# Shaping a nanobody against a four-helix bundle

The target is a four-helix bundle protein from *Fulvivirga sedimenti*, and the sequence here may be just one domain of it.

Target: MIEDKSLVGIKAKEFAIAAVRVYKNELLTKKEFIMSKQFLRSSTSIGANISEATGSYSRKDFSNKISIAYKEARESLYWLDLLHETGYITQTDFKALQETLVQINKMLFAILRSTHFGKAENKSTTDY

Starting nanobody: EVQLVESGGGLVQAGGSLRLSCVASGIIVSRTVMAWYRQPPGNERDWVATIIFKFIDYADSVKGRFTVSRDNAKNTLYLQMNSLEPEDTATYYCWDVLRMIWGQGTLVTVSS

Predicted complex (target, then binder):
Amino acid sequence: MIEDKSLVGIKAKEFAIAAVRVYKNELLTKKEFIMSKQFLRSSTSIGANISEATGSYSRKDFSNKISIAYKEARESLYWLDLLHETGYITQTDFKALQETLVQINKMLFAILRSTHFGKAENKSTTDY
Amino acid sequence: EVQLVESGGGLVQAGGSLRLSCVASGIIVSRTVMAWYRQPPGNERDWVATIIFKFIDYADSVKGRFTVSRDNAKNTLYLQMNSLEPEDTATYYCWDVLRMIWGQGTLVTVSS
Repeated sequence: MIEDKSLVGIKAKEFAIAAVRVYKNELLTKKEFIMSKQFLRSSTSIGANISEATGSYSRKDFSNKISIAYKEARESLYWLDLLHETGYITQTDFKALQETLVQINKMLFAILRSTHFGKAENKSTTDY
Repeated sequence: EVQLVESGGGLVQAGGSLRLSCVASGIIVSRTVMAWYRQPPGNERDWVATIIFKFIDYADSVKGRFTVSRDNAKNTLYLQMNSLEPEDTATYYCWDVLRMIWGQGTLVTVSS
């Protein structure tokens, strides 16, 4: 089974790499060390929890790991928004990171609905 | 371009079996979350089963009778339907949960 090559896992790793690059190019150079630390922790945890979910022992454990990844994605969006609103991240980098994170949030939410509630709706995924 | 093409539907007597296929192109079925849905005549689409990595969930109404499997070499998702009942009559769809893409459907009719 190719566990680390899932679409959502690939996207989460891409996001983490981009977050590290923004940290190195913008946050570190602006000497922001407090919010950046929280942002990096949550941003890199998304992919880590998805990776752990692929090795889950039970269906419940899988869903719990995906739920944690979803929580970390939502937290990352909070820190990303805050870093942008306080002038630490450029509009261009904010847009790129936000777009990827929204895609990850949609995918993780869709997985959670399919694992916890037994049905997937034929509706838009604008619900967060 | 992503396509999901279902096949294997048809007319079957109650108690019979059918195997549905969903052939995918433009995606890799093992790298996404795939599901089966069905739409009974005049009704909304109902969830049947979901496959996520090695885990498979079934709706209570089909558990024990239906089995989902994957053939990664053929990039194909299967639904083996056993002990079919008239209430299983529906158009069956495969669904890529992550991309939100439907197949065209295949009709299953179960007669008494």

Residues are numbered sequentially along each chain, without an antibody numbering scheme. Every structure and binding outcome below is a prediction, with no experiment behind it.

The site combines helical target residues, including L7, R59, F62, M107, A110 and I111, with neighboring loops. The nanobody's CDR1 meets target K5 and L7 through R31. In CDR2, I52, F53 and F55 gather around target F62, while D57 forms a salt bridge with target R59. CDR3 places V97 on target A110 and L98 against target L7, M107 and I111. All substitutions are in the binder, and each step builds on the running best, initially this design.

## Step 1: T32N, V97P, R99N

With T32N, V97P and R99N, predicted affinity is much lower. Previously, binder V97 rests on target A110 and binder R99 on target L7, while T32 in CDR1 has no steady partner. The variant has no reliable pose. Proline may distort CDR3, but its effect cannot be separated from the others.

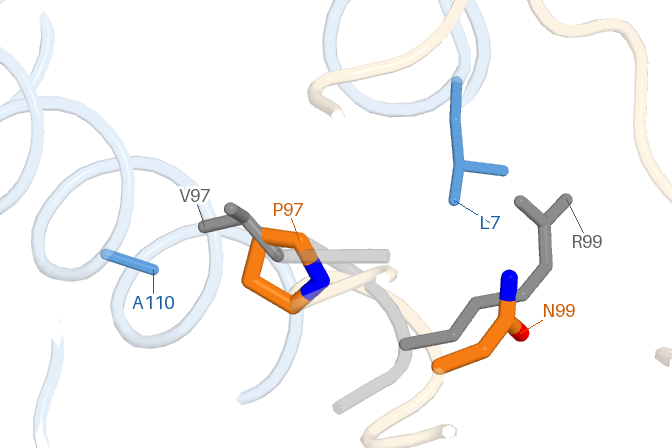
V97P and R99N, laid onto the earlier pose near target L7 and A110, with old side chains gray, new ones orange and target residues blue. Each close-up shows one of several predicted models, with close polar atoms joined by dashes; the text goes by what most predictions agree on, which may be fewer bonds.

## Step 2: I52Q, D57Q, R99L

I52Q, D57Q and R99L together are predicted to impair binding. The glutamines replace a hydrophobic contact with target F62 and the charge paired with target R59, and leucine replaces the arginine on target L7. Either CDR2 loss could matter, though no dependable pose emerges to show it.

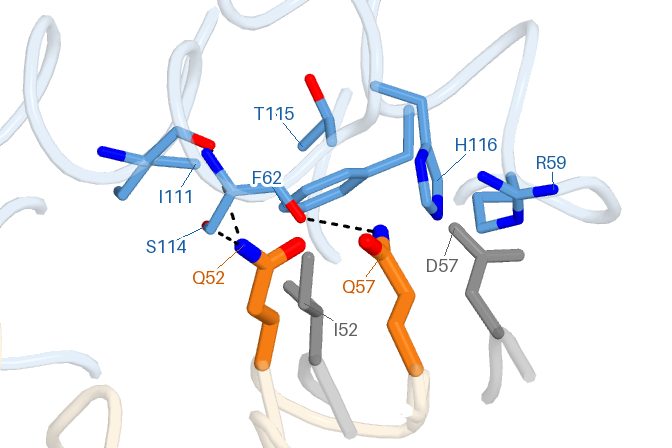
D57Q and I52Q with target R59, F62, S114 and T115.

## Step 3: T50L, F53Y

The T50L and F53Y variant is a poorer predicted binder. In the running best, T50 only grazes target S114, while F53 lies against target S6, T54 and F62. Extra bulk or the new hydroxyl might disturb this part of CDR2, but the variant's placement is too uncertain to tell.

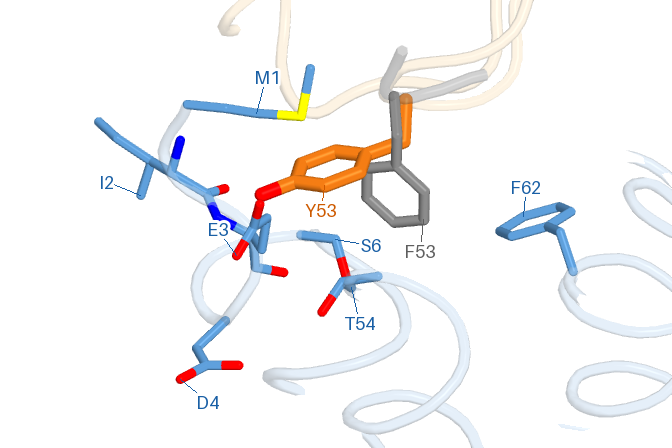
F53Y, laid onto the earlier pose near target S6, T54 and F62.

## Step 4: T50V, R99I

Combining T50V with R99I is predicted to improve binding greatly. Valine has threonine's shape with a methyl in place of the hydroxyl, and it now packs against target F117, a plausible match of nonpolar surfaces. Binder I99 only brushes target L7, where arginine had packed. The pose also shifts, and binder I52 gains contact with target S114. Neither substitution can take sole credit, and both enter the running best.

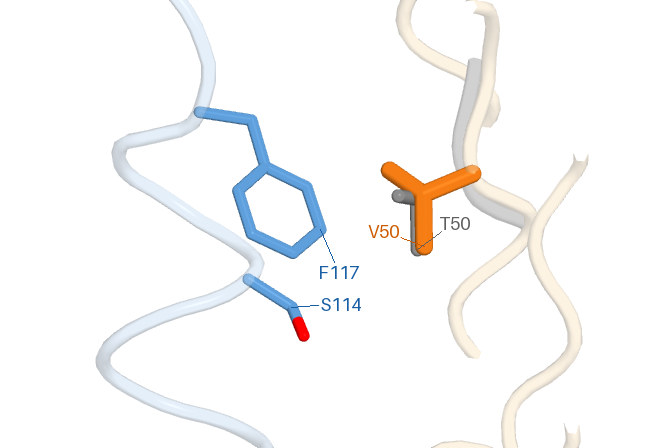
T50V beside target S114 and F117.

## Step 5: R31E, F53Y, I56Y

After R31E, F53Y and I56Y, the modelled interface deteriorates. Binder E31 keeps arginine's contacts and adds a salt bridge to target K5. However, binder Y53 loses target T54, and position 56 loses its backbone hydrogen bond to target R59. The CDR2 changes may outweigh the attractive new charge pair.

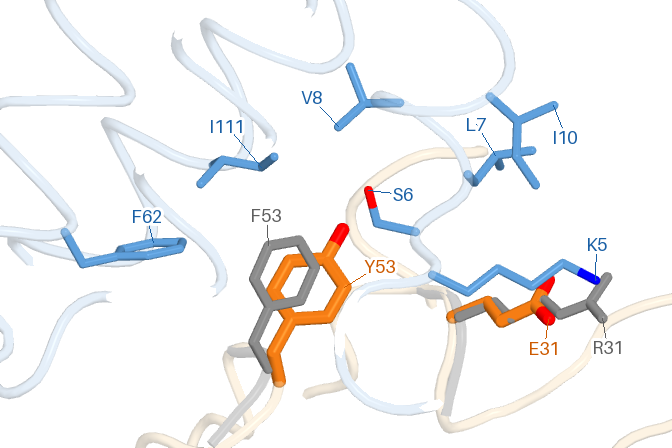
R31E and F53Y with target K5, S6, L7 and F62.

## Step 6: V50T, V97P

V50T with V97P is expected to give a much weaker binder. Restoring threonine removes the contact with target F117. Proline only skims target A110 and S114, and neighboring binder L98 comes off target L7. Hydrophobic packing thus thins in both CDR2 and CDR3, which probably explains the drop.

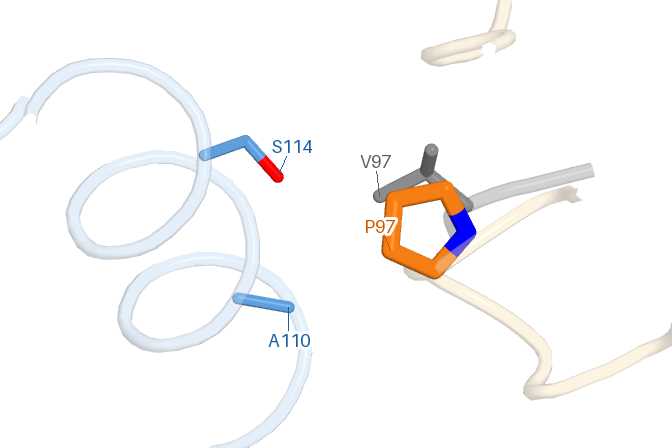
V97P beside target A110 and S114.

## Step 7: V33T, I52R

Predicted affinity is far lower with V33T and I52R. Binder V33 in CDR1 had only light contact with target I111 and S114, whereas I52 sat against target F62, S114 and T115. A long, charged arginine seems ill suited to that partly aromatic niche, although there is no trustworthy pose to check.

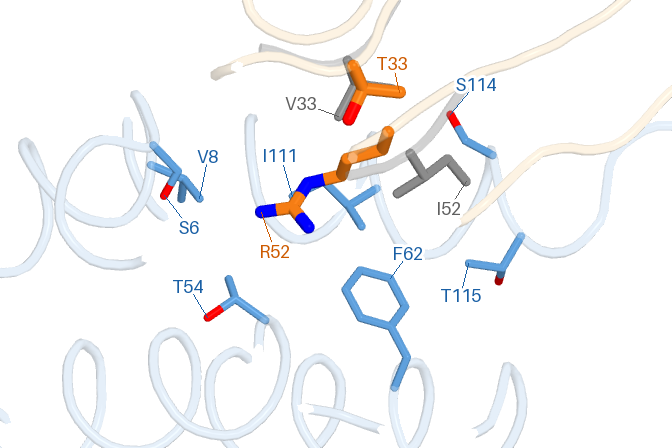
I52R and V33T, laid onto the earlier pose near target F62, I111, S114 and T115.

## Step 8: T32D, V97S

T32D and V97S make a much poorer predicted binder, with no convincing pose. Aspartate adds charge at a position lacking a steady contact. Serine shrinks the side chain on target A110 and makes it polar, perhaps undoing a small hydrophobic fit.

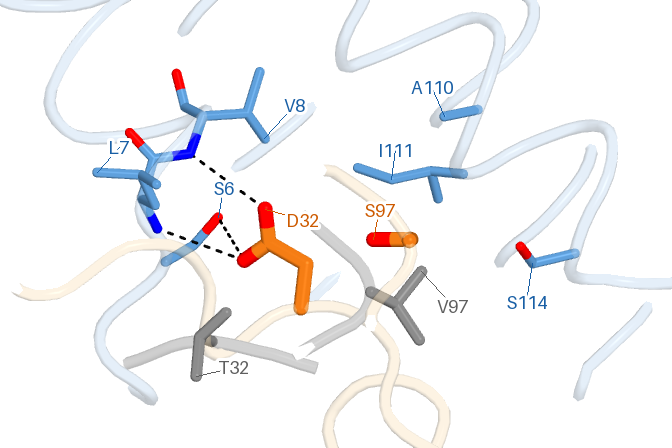
T32D and V97S with target L7, A110, I111 and S114.

## Step 9: R31L, L98F

R31L plus L98F is predicted to impair binding severely. Binder L31 retains the packing on target K5 and S6 and the backbone hydrogen bond with target L7. Binder F98 keeps leucine's partners, target L7, M107 and I111, and adds target V8. These contacts do not explain the decline.

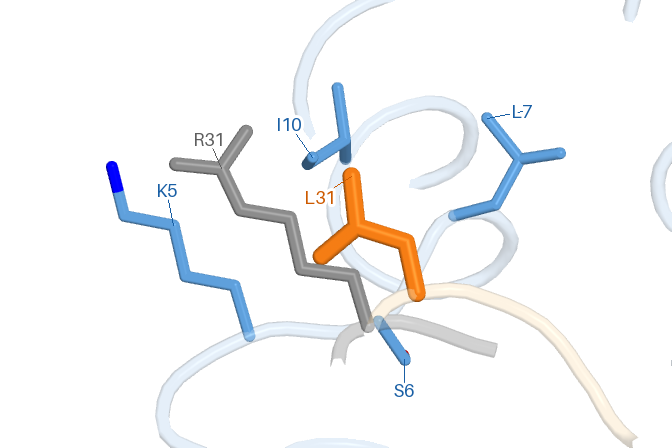
R31L beside target K5, S6, L7 and I10.

## Step 10: F55G, V97T

With F55G and V97T, the design is expected to be a far weaker binder. Glycine removes the ring that covered target S58, R59 and F62, and threonine puts a hydroxyl where valine met target A110. Both sacrifice nonpolar surface, a likely cost, though the new pose is unresolved.

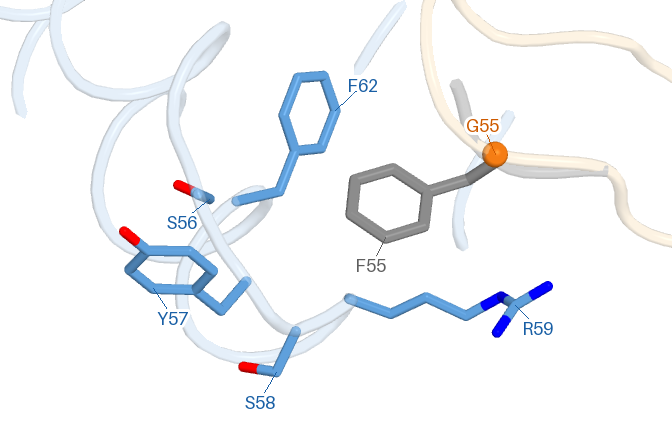
F55G, laid onto the earlier pose near target S58, R59 and F62.

## Step 11: R31Y, D57Y, L98I

The modelled interface deteriorates sharply with R31Y, D57Y and L98I. Binder Y31 trades target S6 for I10, and binder I98 keeps leucine's partners. Binder Y57 packs on target R59 without the salt bridge, and binder I56 loses its backbone hydrogen bond to the same arginine. Although binder F55 gains target S56, leaving the arginine without those polar partners may cost more.

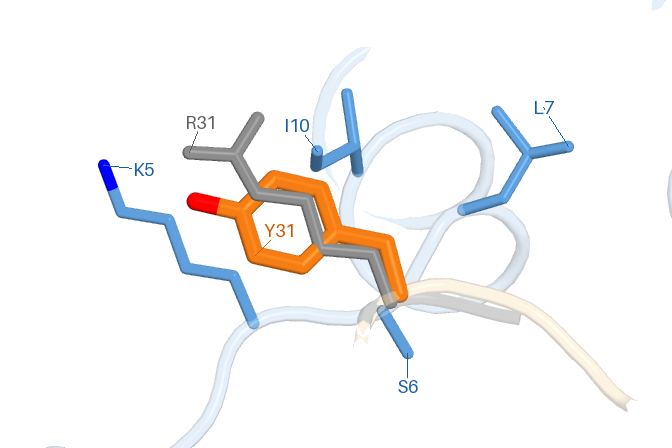
R31Y beside target K5, S6, L7 and I10.

## Step 12: F53M, I56M, L98Y

F53M, I56M and L98Y yield much lower predicted affinity. Flexible methionines replace the ring on target S6, T54 and F62 and the residue whose backbone bonds to target R59. Tyrosine brings bulk and a hydroxyl to the hydrophobic patch at target M107 and I111. Without a credible pose, the cause stays open.

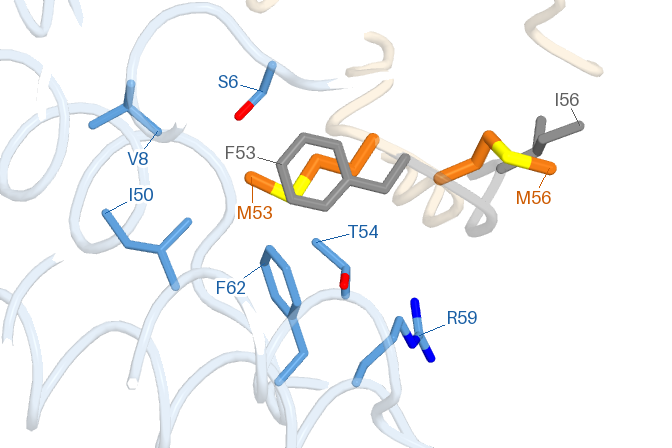
F53M and I56M with target S6, T54, R59 and F62.

## Step 13: F53I, F55Y

Pairing F53I with F55Y gives a far poorer predicted binder that cannot be placed with confidence. Both original phenylalanines touch target F62. Removing one ring and adding a hydroxyl to the other may upset that aromatic cluster.

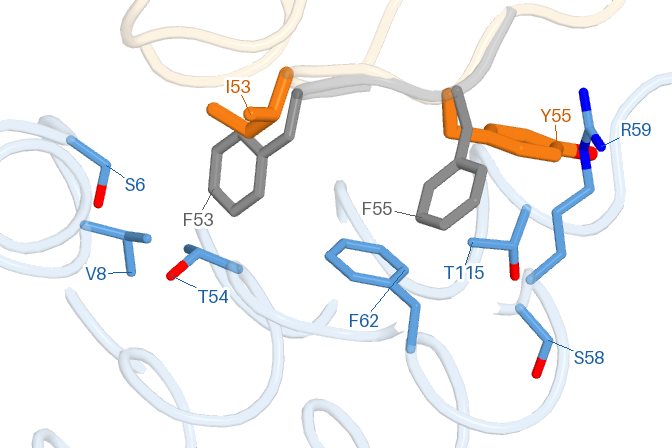
F55Y and F53I, laid onto the earlier pose near target T54, S58, R59 and F62.

## Step 14: D57N, L98S

D57N and L98S are predicted to impair binding heavily. Binder N57 exchanges the salt bridge for hydrogen bonds to target R59 and the backbone of target F117. Binder S98 loses target L7 and scarcely reaches target M107 and I111. Elsewhere, binder V33 gains packing on target I111, while binder F53 loses target T54 and binder I56 loses its bond to target R59. Uncovering the hydrophobic patch is a plausible cause.

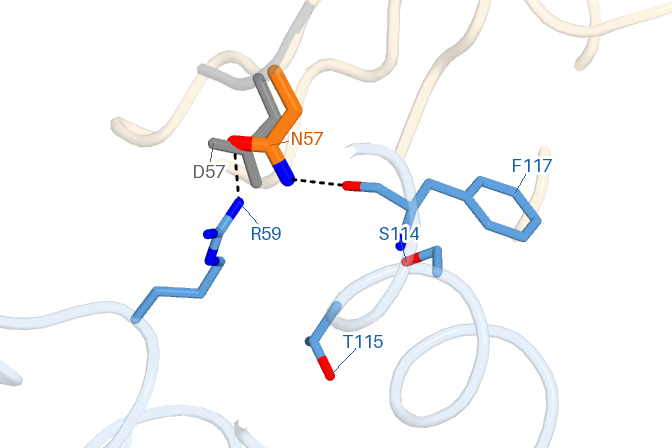
D57N with target R59, S114, T115 and F117.

## Step 15: R31W, V50Y, D57S

With R31W, V50Y and D57S, predicted affinity is higher. Binder W31 keeps arginine's contacts, reaches target I10 and removes a positive charge beside target K5. Binder Y50 spans target S114 as well as F117. Binder S57 replaces the salt bridge with hydrogen bonds to target R59 and the backbone of target F117.

Broader aromatic packing may outweigh both the lost charge pair and binder F53's lost contact with target T54. Asparagine made the same hydrogen bonds in step 14, so those alone do not ensure a gain. All three substitutions join the running best, their individual effects unknown.

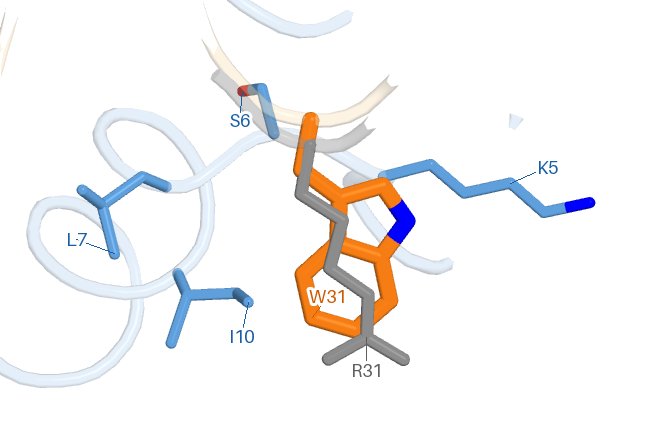
R31W beside target K5, S6, L7 and I10.

## Step 16: Y50T, L98N

Y50T and L98N are expected to make a much weaker binder. Small polar side chains replace the ring on target S114 and F117 and the leucine on target M107 and I111. No reliable pose results, perhaps because two packing sites are weakened at once.

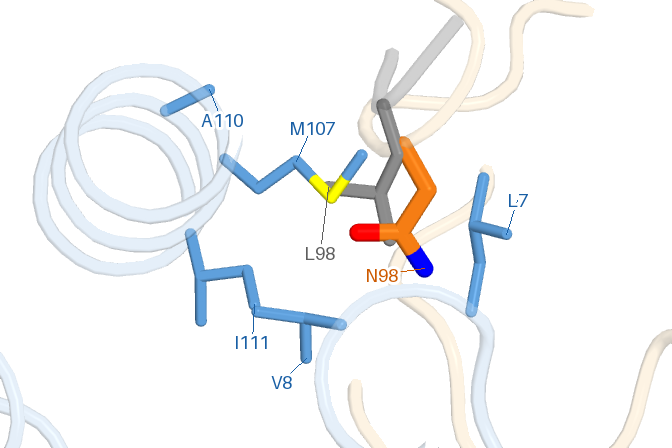
L98N with target L7, M107, A110 and I111.

## What this target wants

The best design overall comes from step 15 and carries R31W, T50Y, D57S and R99I. It is a far better predicted binder than the start, with a moderately confident modelled interface.

Final nanobody: EVQLVESGGGLVQAGGSLRLSCVASGIIVSWTVMAWYRQPPGNERDWVAYIIFKFISYADSVKGRFTVSRDNAKNTLYLQMNSLEPEDTATYYCWDVLIMIWGQGTLVTVSS

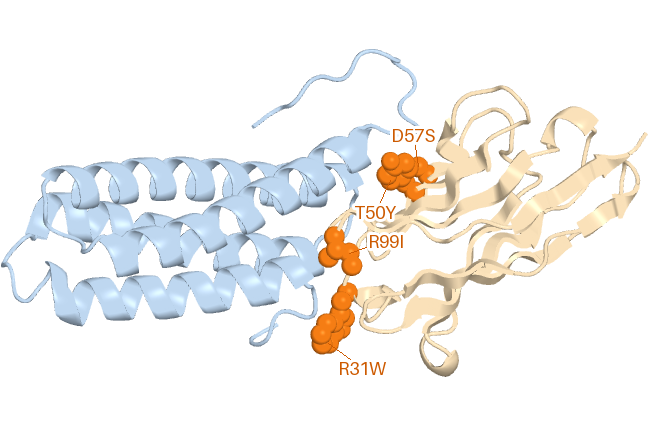
The final complex, with the target pale blue, the binder pale orange and side chains that differ from the start as orange spheres.

Because substitutions always came in groups, the lessons for single positions are inferences. The predictions favor a hydrophobic CDR2 cluster, with binder I52, F53 and F55 around target F62. Next to it, binder Y50 and framework W47 cover target F117. In CDR3, they favor the aliphatic V97 on target A110 and L98 on target M107 and I111, with I99 carried along despite little direct contact.

At binder position 31, tryptophan offers broad packing on target K5, S6 and I10 while preserving the backbone bond to target L7. Position 57 appears to suit a small polar partner for target R59, and a salt bridge is not required. Binder K54 adds a hydrogen bond to the backbone of target S56.

The predictions argue against polar replacements at binder positions 52, 97 and 98, proline at 97, and a return to threonine at 50. Every variant that altered F53, F55, V97 or L98 is a poorer predicted binder, even when the change was conservative, so these are the positions to leave alone.